Q: The starting design is a nanobody against a bacterial DNA-binding transcriptional regulator of the PadR family.

Target: MDKLFQSLLTELRRGSLTLAVLSQLWDQKYGYSLVQSLDQLGISIEQNTLYPLLRRLEKQGLVTSTWDTSENRPRKYYQLSQYGQEVYHQLKKEWIDQTEKLNKVLNKGDVEDEFS

Starting binder: EVQLLESGGGEVQPGGSLRLSCAASGFTISDAFMSWYRQAPGKQREWVSYINDEGVTLYAESVKGRFTISRDNAKNTLYLQMSSLRAEDTAVYYCAKAPGEDPGDEDNEKEAVWGQGTLVTVKP

Modelled complex:
């Protein structure tokens, strides 16, 4: 029971995590700064989840990366590619549309329970 | 069970060369984010060099052109080839395995696995 719920919760969160990561990469960010940005928005992600995601997004051409070795603090910065910006806008529109539809379904049930 | 064992330190004259080794166990070194750091007496530990799972290598400006990081995947061992050594290179050298790609990031340093270090002394 608890294991099934945690598995379903992970599935529920997975799609939104990709969109959340992309939303933060309009400006350059390195791994730790990206974790901090998401955490400040209430979205916790561990580095061992974040880096495989960033690698996949880079392989898909949605983000690019650049090393900065200034001041002996080498950091790998990630940023949306031009293609990634276009895809993000489309994904955001789809998410909003699907969320509005899902909320109508969920709220219809709530309204019926409330009045019954 | 992740362990790192450095060796190869010693005394050397200015302009000399040394190769440091870091034997790794408990993980596959070719899949990891690996660094060398050094700490001179009375100074803060500083990052020296980095190699990641893709084979990307990076160097601190103070050692660029003189030091080379490499690994032998069959021996699961990280190396630092040091040449043209100077008195300011005198330090305890540490190898480190980080959880992320950002070797200079404070959180990655806090969560890194460190070896015990090997002393390099360059005589004045």

How does it sit?

A: It has no reliably predicted pose. All structures and binding outcomes here come from computation, and none is measured. Numbering runs sequentially along each chain, without an antibody scheme.

Q: Could proline in place of Glu106 and glycine in place of Asp107, in the binder's CDR3 loop, weaken the interaction?

A: Neither old residue has dependable contacts, and the swaps should strengthen binding greatly. Pro106 rests against the target's Tyr32, while Gly107 grazes Tyr32 and Gln47. A rigid residue beside a flexible one may help the loop settle, though their effects can't be separated. This becomes the current lead.

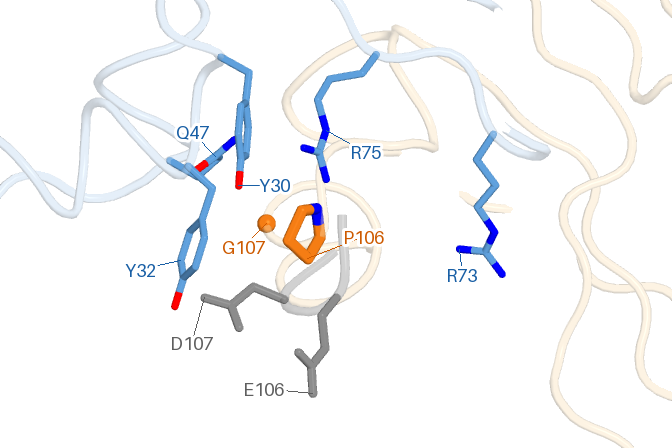
Pro106 and Gly107 near target Tyr32 and Gln47, with old side chains gray, new ones orange and target residues blue. These views use one predicted model apiece and draw its polar contacts as dashes; the text follows the consensus of the predictions, so the two can differ.

Q: Binder Asp102, also in CDR3, touches target Trp67, Arg75 and Lys76 and hydrogen-bonds to Tyr51 and the Lys76 backbone. Would threonine in its place, with glutamate in place of Pro106, be a step backward?

A: Yes, predicted binding worsens. Glu106 gains a salt bridge to target Arg75 and a hydrogen bond to Tyr30, but Thr102 loses Arg75 and the backbone bond, which may outweigh those gains.

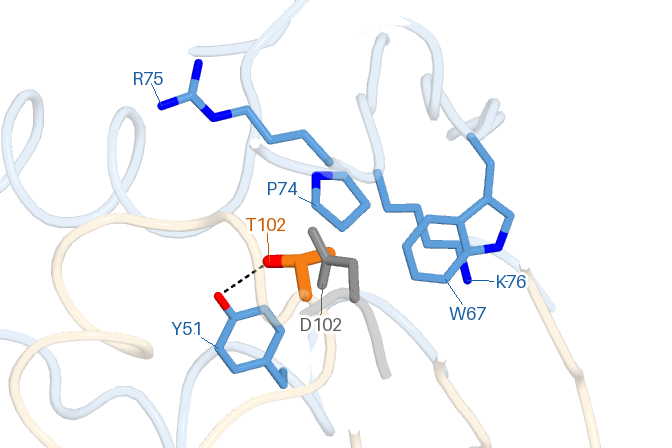
Threonine in place of Asp102, near target Tyr51, Trp67 and Lys76.

Q: Evaluate alanine in place of Asp102 alone: better binder, worse binder, or equivalent?

A: A worse binder, as modelled. Alanine keeps only the contact with target Arg75, and probably suffers from lacking both hydrogen bonds.

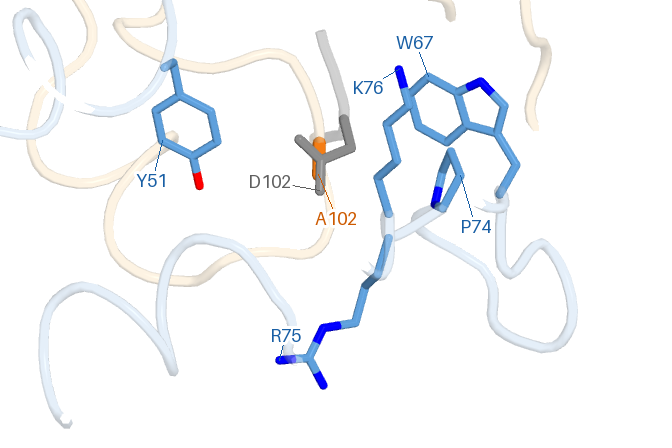
Alanine in place of Asp102, near target Tyr51, Arg75 and Lys76.

Q: Could glutamine in place of Asp102 weaken the interaction?

A: Yes, it likely does. Glutamine hydrogen-bonds to target Tyr78 and the Gly31 and Lys76 backbones, yet leaves Arg75. A short, negative side chain seems to suit this basic patch better.

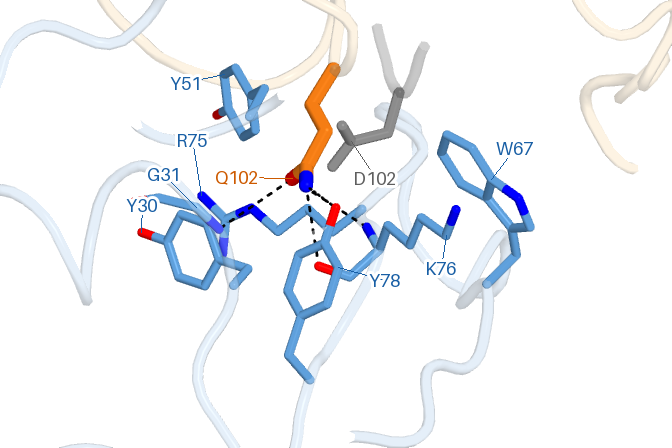
Glutamine in place of Asp102, near target Gly31, Lys76 and Tyr78.

Q: CDR3's Asn108 lies against target Tyr51. Would leucine in its place be a step backward?

A: Yes, computed binding worsens. Leucine reaches target Gln47 as well as Tyr51, but contacts elsewhere with Arg55 and Arg73 disappear, perhaps costing more than it adds.

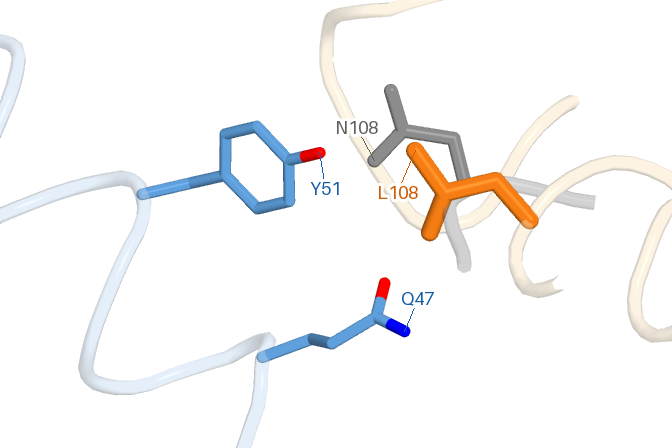
Leucine in place of Asn108, near target Gln47 and Tyr51.

Q: CDR3's Gly100 only brushes target Tyr51. Is a mutant with phenylalanine in its place better, worse, or equivalent?

A: Better, by prediction, and it becomes the current lead. The ring packs against target Gln47 and Tyr51, plausibly covering helix surface that glycine leaves bare. The pose also shifts: binder Glu54, Val56 and Leu58 meet target Arg55, Trp67 and Thr69 respectively, while the framework lets go of Arg73.

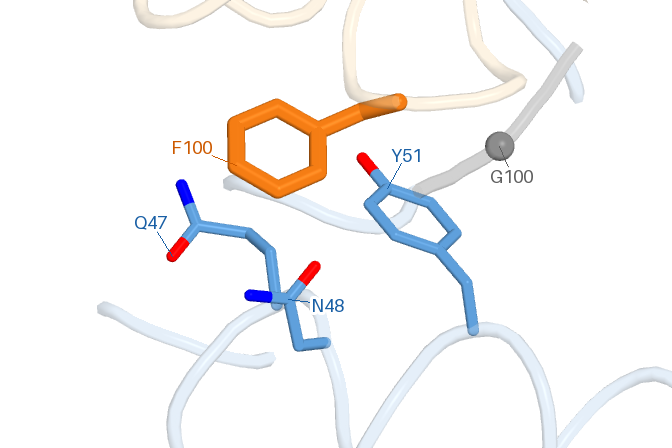
Phenylalanine in place of Gly100, near target Gln47 and Tyr51.

Q: CDR2's Tyr50 leans on target Trp67, and the backbone of CDR3's Gly104 hydrogen-bonds to target Pro74 and Arg75. Could arginine in place of Tyr50 and threonine in place of Gly104 weaken binding?

A: Yes, they likely weaken it severely. Arg50 hardly reaches target Trp67, and Thr104 touches Arg75 without either backbone bond. Lost aromatic packing and a turn that needs glycine's flexibility are both possible causes.

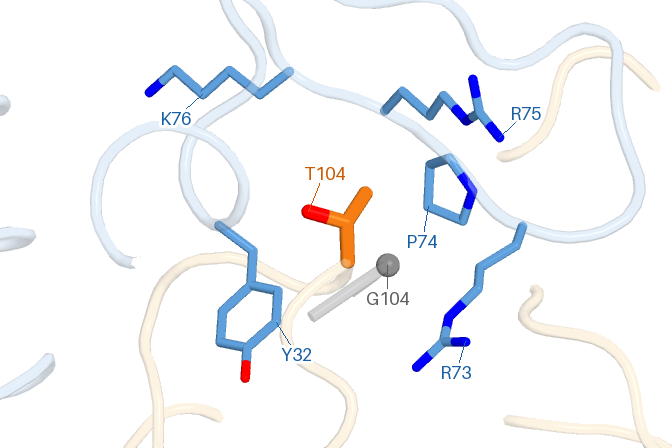
Threonine in place of Gly104, near target Pro74 and Arg75.

Q: In CDR3, Ala98 has no lasting target contact, and Pro106 rests on target Tyr32. Would tyrosine in place of Ala98 and glutamate in place of Pro106 be a step backward?

A: No, the prediction is more like standing still, and neither swap is kept. Tyr98 finds no steady partner. Glu106 retains target Tyr32, hydrogen-bonds to Tyr30 and pairs with Arg75, possibly offsetting the loss of proline's rigidity.

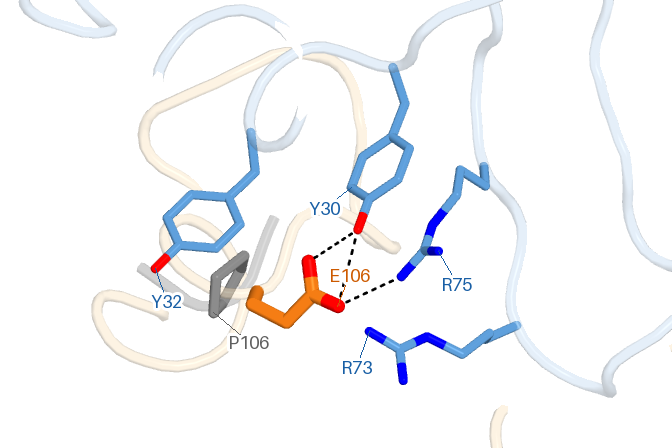
Glutamate in place of Pro106, near target Tyr30, Tyr32 and Arg75.

Q: Evaluate asparagine in place of Tyr50, which meets target Trp67, with tyrosine in place of Phe100, which meets Gln47 and Tyr51.

A: A worse binder is expected. Tyr100 keeps both partners and adds target Asn48, but Asn50 and binder Val56 lose Trp67. Uncovering that tryptophan seems the likelier cause, though neither swap is isolated.

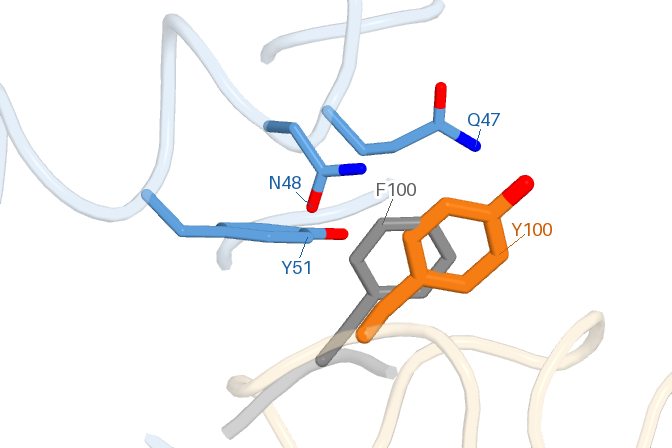
Tyrosine in place of Phe100, near target Gln47, Asn48 and Tyr51.

Q: CDR1's Phe33 just grazes target Arg55. Could asparagine in its place, again with glutamate in place of Pro106 beside target Tyr32, weaken the interaction?

A: Yes, it is predicted to weaken. Glu106 pairs with target Arg75, but Asn33 has no stable contact, and binder Glu54 loses its salt bridge to Arg55. Phe33 may support that region indirectly.

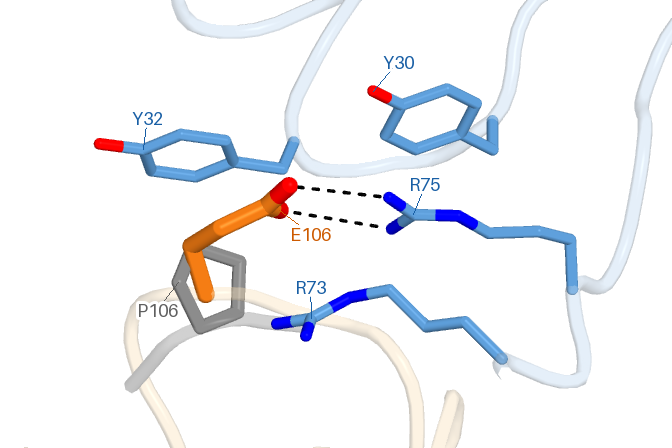
Glutamate in place of Pro106, near target Tyr32, Arg73 and Arg75.

Q: In CDR2, Asn52 skims target Arg55 and Trp67, while Leu58 lies on Trp67 and Thr69. Would histidine in place of Asn52 and valine in place of Leu58 be a step backward?

A: Yes, modelled binding worsens sharply. His52 hydrogen-bonds to target Arg55, and Val58 keeps leucine's partners and adds Pro74. Binder Glu54 stops packing against Arg55, but the contacts don't explain so large a drop.

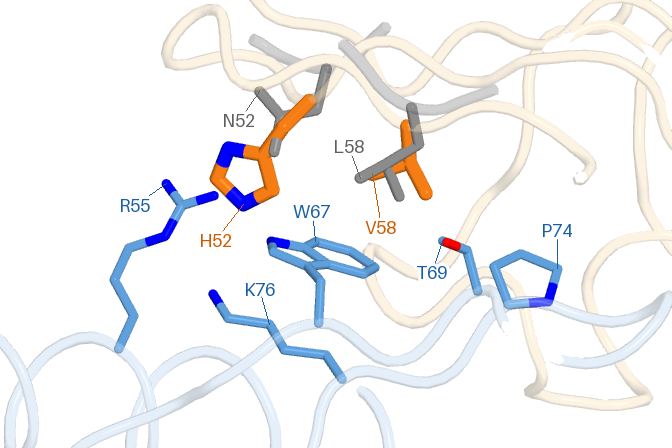
His52 and Val58 swapped in, near target Arg55, Trp67 and Thr69.

Q: CDR3's Asp105 touches target Tyr32 and Tyr51 and hydrogen-bonds to Gln47 and Tyr51. Is glycine in its place better, worse, or equivalent?

A: About equivalent, as computed, so the current lead keeps aspartate. Glycine retains only a faint touch on target Tyr32. Perhaps those hydrogen bonds do little more than repay the cost of taking a charge out of water.

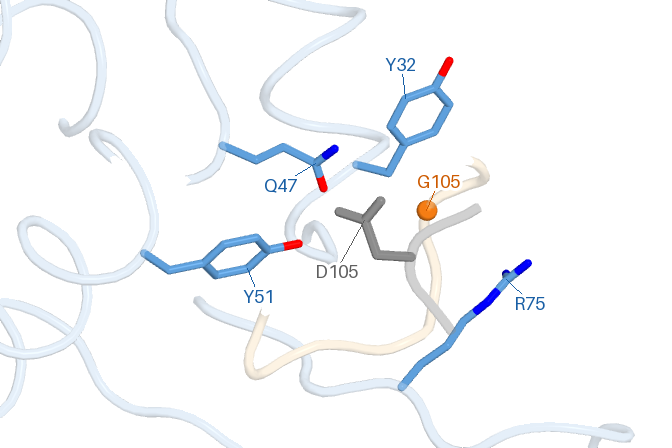
Glycine in place of Asp105, near target Tyr32, Gln47 and Tyr51.

Q: Could tyrosine in place of that same Asp105 weaken the interaction?

A: Yes, it likely weakens it. The ring lies against target Tyr32, Gln47 and Tyr51 without the hydrogen bonds. Since glycine also lacks them and is tolerated, bulk is the more plausible problem.

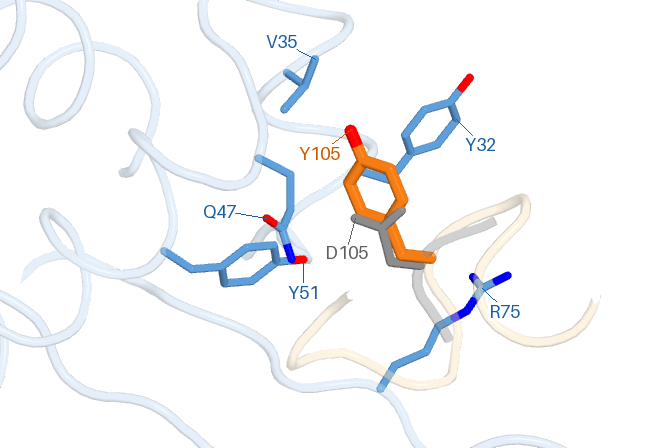
Tyrosine in place of Asp105, near target Tyr32, Gln47 and Tyr51.

Q: Would tyrosine in place of Asn52, with its light contact to target Arg55 and Trp67, be a step backward?

A: Yes, a large one in the predictions. Tyrosine itself scarcely engages, while binder Glu54 loses target Arg55 and binder Val56 loses Trp67. A ring here may push its CDR2 neighbours out of position, which would also fit the histidine mutant.

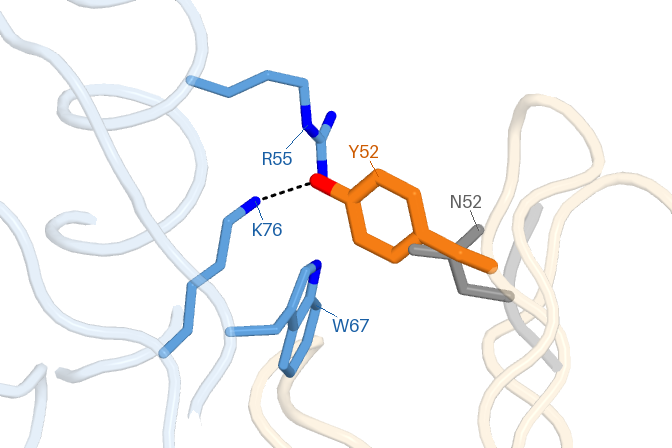
Tyrosine in place of Asn52, near target Arg55, Trp67 and Lys76.

Q: Evaluate serine in place of Phe100, the ring against target Gln47 and Tyr51.

A: A worse binder, by prediction. Serine touches Tyr51 but misses Gln47, supporting the idea that this surface rewards a broad side chain.

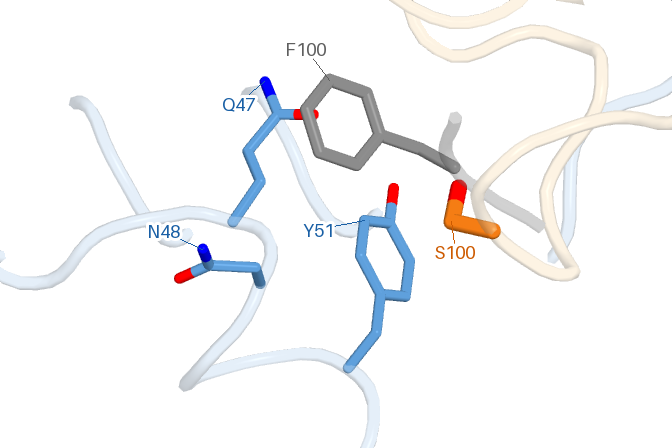
Serine in place of Phe100, near target Gln47 and Tyr51.

Q: Neither Ala98 nor Pro99 in CDR3 contacts the target steadily. Could leucine in place of Ala98 and lysine in place of Pro99 weaken binding?

A: Unlikely; they should strengthen it, and this mutant becomes the current lead. Leu98 has no steady partner and Lys99 only brushes target Asn48, so contacts don't explain the gain. Either swap might alter the loop's preferred shape.

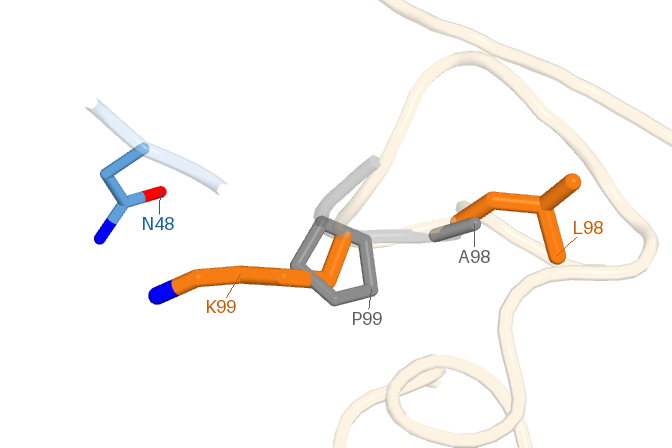
Leu98 and Lys99 swapped in, with target Asn48.

Q: CDR2's Asp53 forms a salt bridge with target Arg55, while binder Asp102 now touches Tyr51 and Arg75 and bonds to the Lys76 backbone. Would glutamate in place of each aspartate be a step backward?

A: Yes, expected binding worsens. Glu53 keeps its bridge, while Glu102 trades the target's Lys76 backbone for bonds to Tyr51 and the Gly31 backbone. Charge is unchanged, so extra length at either site is the probable trouble.

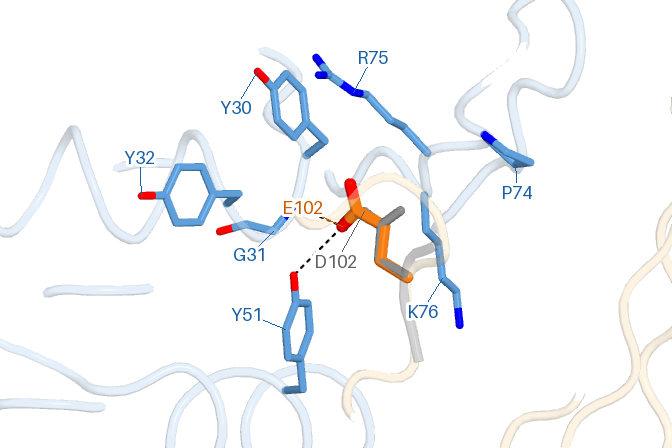
Glutamate in place of Asp102, near target Gly31, Tyr51 and Lys76.

Q: CDR2's Glu54 also pairs with target Arg55. Evaluate aspartate in its place, with asparagine in place of Phe100, which covers target Gln47 and Tyr51.

A: A far worse binder, as modelled. Asp54 loses the target, apparently too short to reach Arg55, and Asn100 keeps only Tyr51. Both losses may contribute.

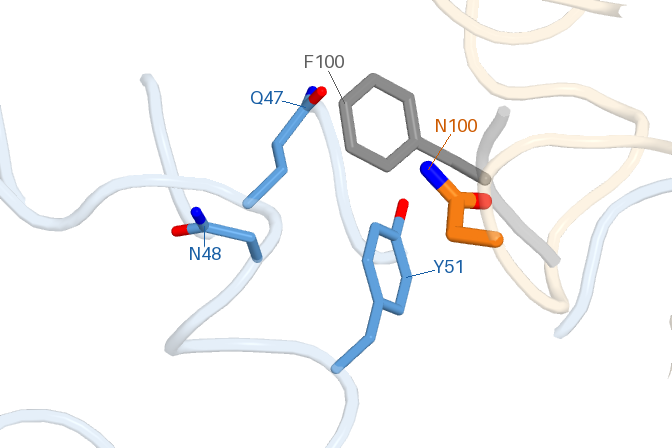
Asparagine in place of Phe100, near target Gln47 and Tyr51.

Q: Could glutamate in place of Asp53 alone, at its bridge to target Arg55, weaken the interaction?

A: Yes, it likely does. This time Glu53 merely grazes Arg55, and binder Glu54 and Glu101 stop packing against that arginine. The longer chain seems to disturb a closely fitted acidic cluster.

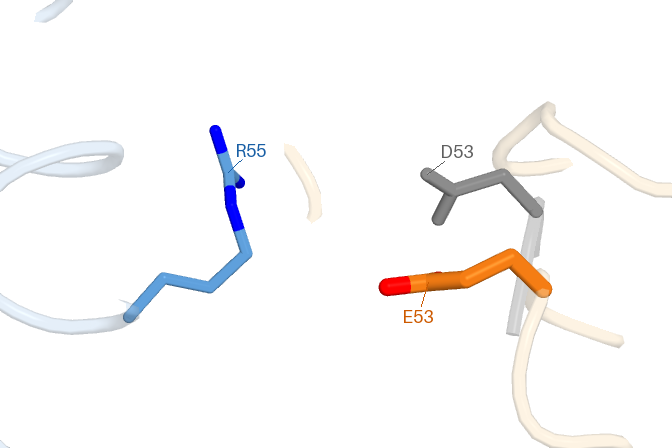
Glutamate in place of Asp53, near target Arg55.

Q: Which design comes out best overall?

A: The one carrying Leu98, Lys99, Phe100, Pro106 and Gly107. It has a confidently modelled interface and is predicted to bind far better than the start.

Final binder: EVQLLESGGGEVQPGGSLRLSCAASGFTISDAFMSWYRQAPGKQREWVSYINDEGVTLYAESVKGRFTISRDNAKNTLYLQMSSLRAEDTAVYYCAKLKFEDPGDPGNEKEAVWGQGTLVTVKP

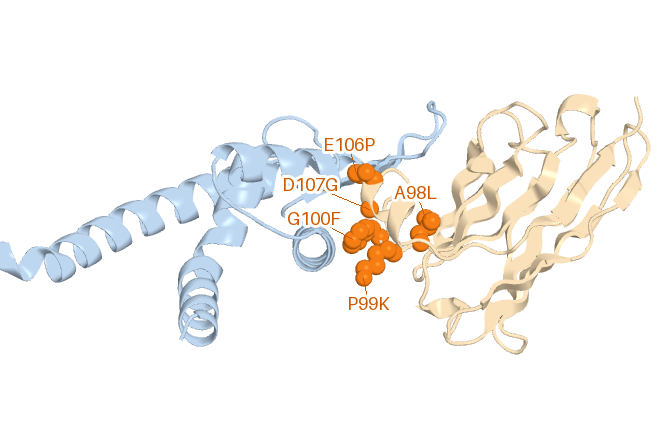
The final complex, with the target pale blue, the binder pale orange and side chains that differ from the start as orange spheres.

Q: What does this target want from a binder?

A: The predictions favor a CDR3 with phenylalanine at 100 against target Gln47 and Tyr51, and a short acid at 102 beside Arg75 and the Lys76 backbone. In the best design, binder Pro103 meets target Trp67 and Pro74, Gly104 offers its backbone to Pro74 and Arg75, and Pro106, followed by glycine, rests on Tyr32. Leu98 and Lys99 are favored as a pair, despite little contact.

They also favor acids of the proper reach around target Arg55, supplied by binder Asp53, Glu54 and Glu101. The target's Trp67 and Thr69 take aromatic and aliphatic cover from binder Trp47, Tyr50, Val56 and Leu58.

They argue against bulky rings at binder positions 52 and 105, small polar residues at 100, leucine at 108, lengthening Asp53 and replacing Asp102. Extra contacts at one residue often bring no predicted gain when its neighbours lose theirs.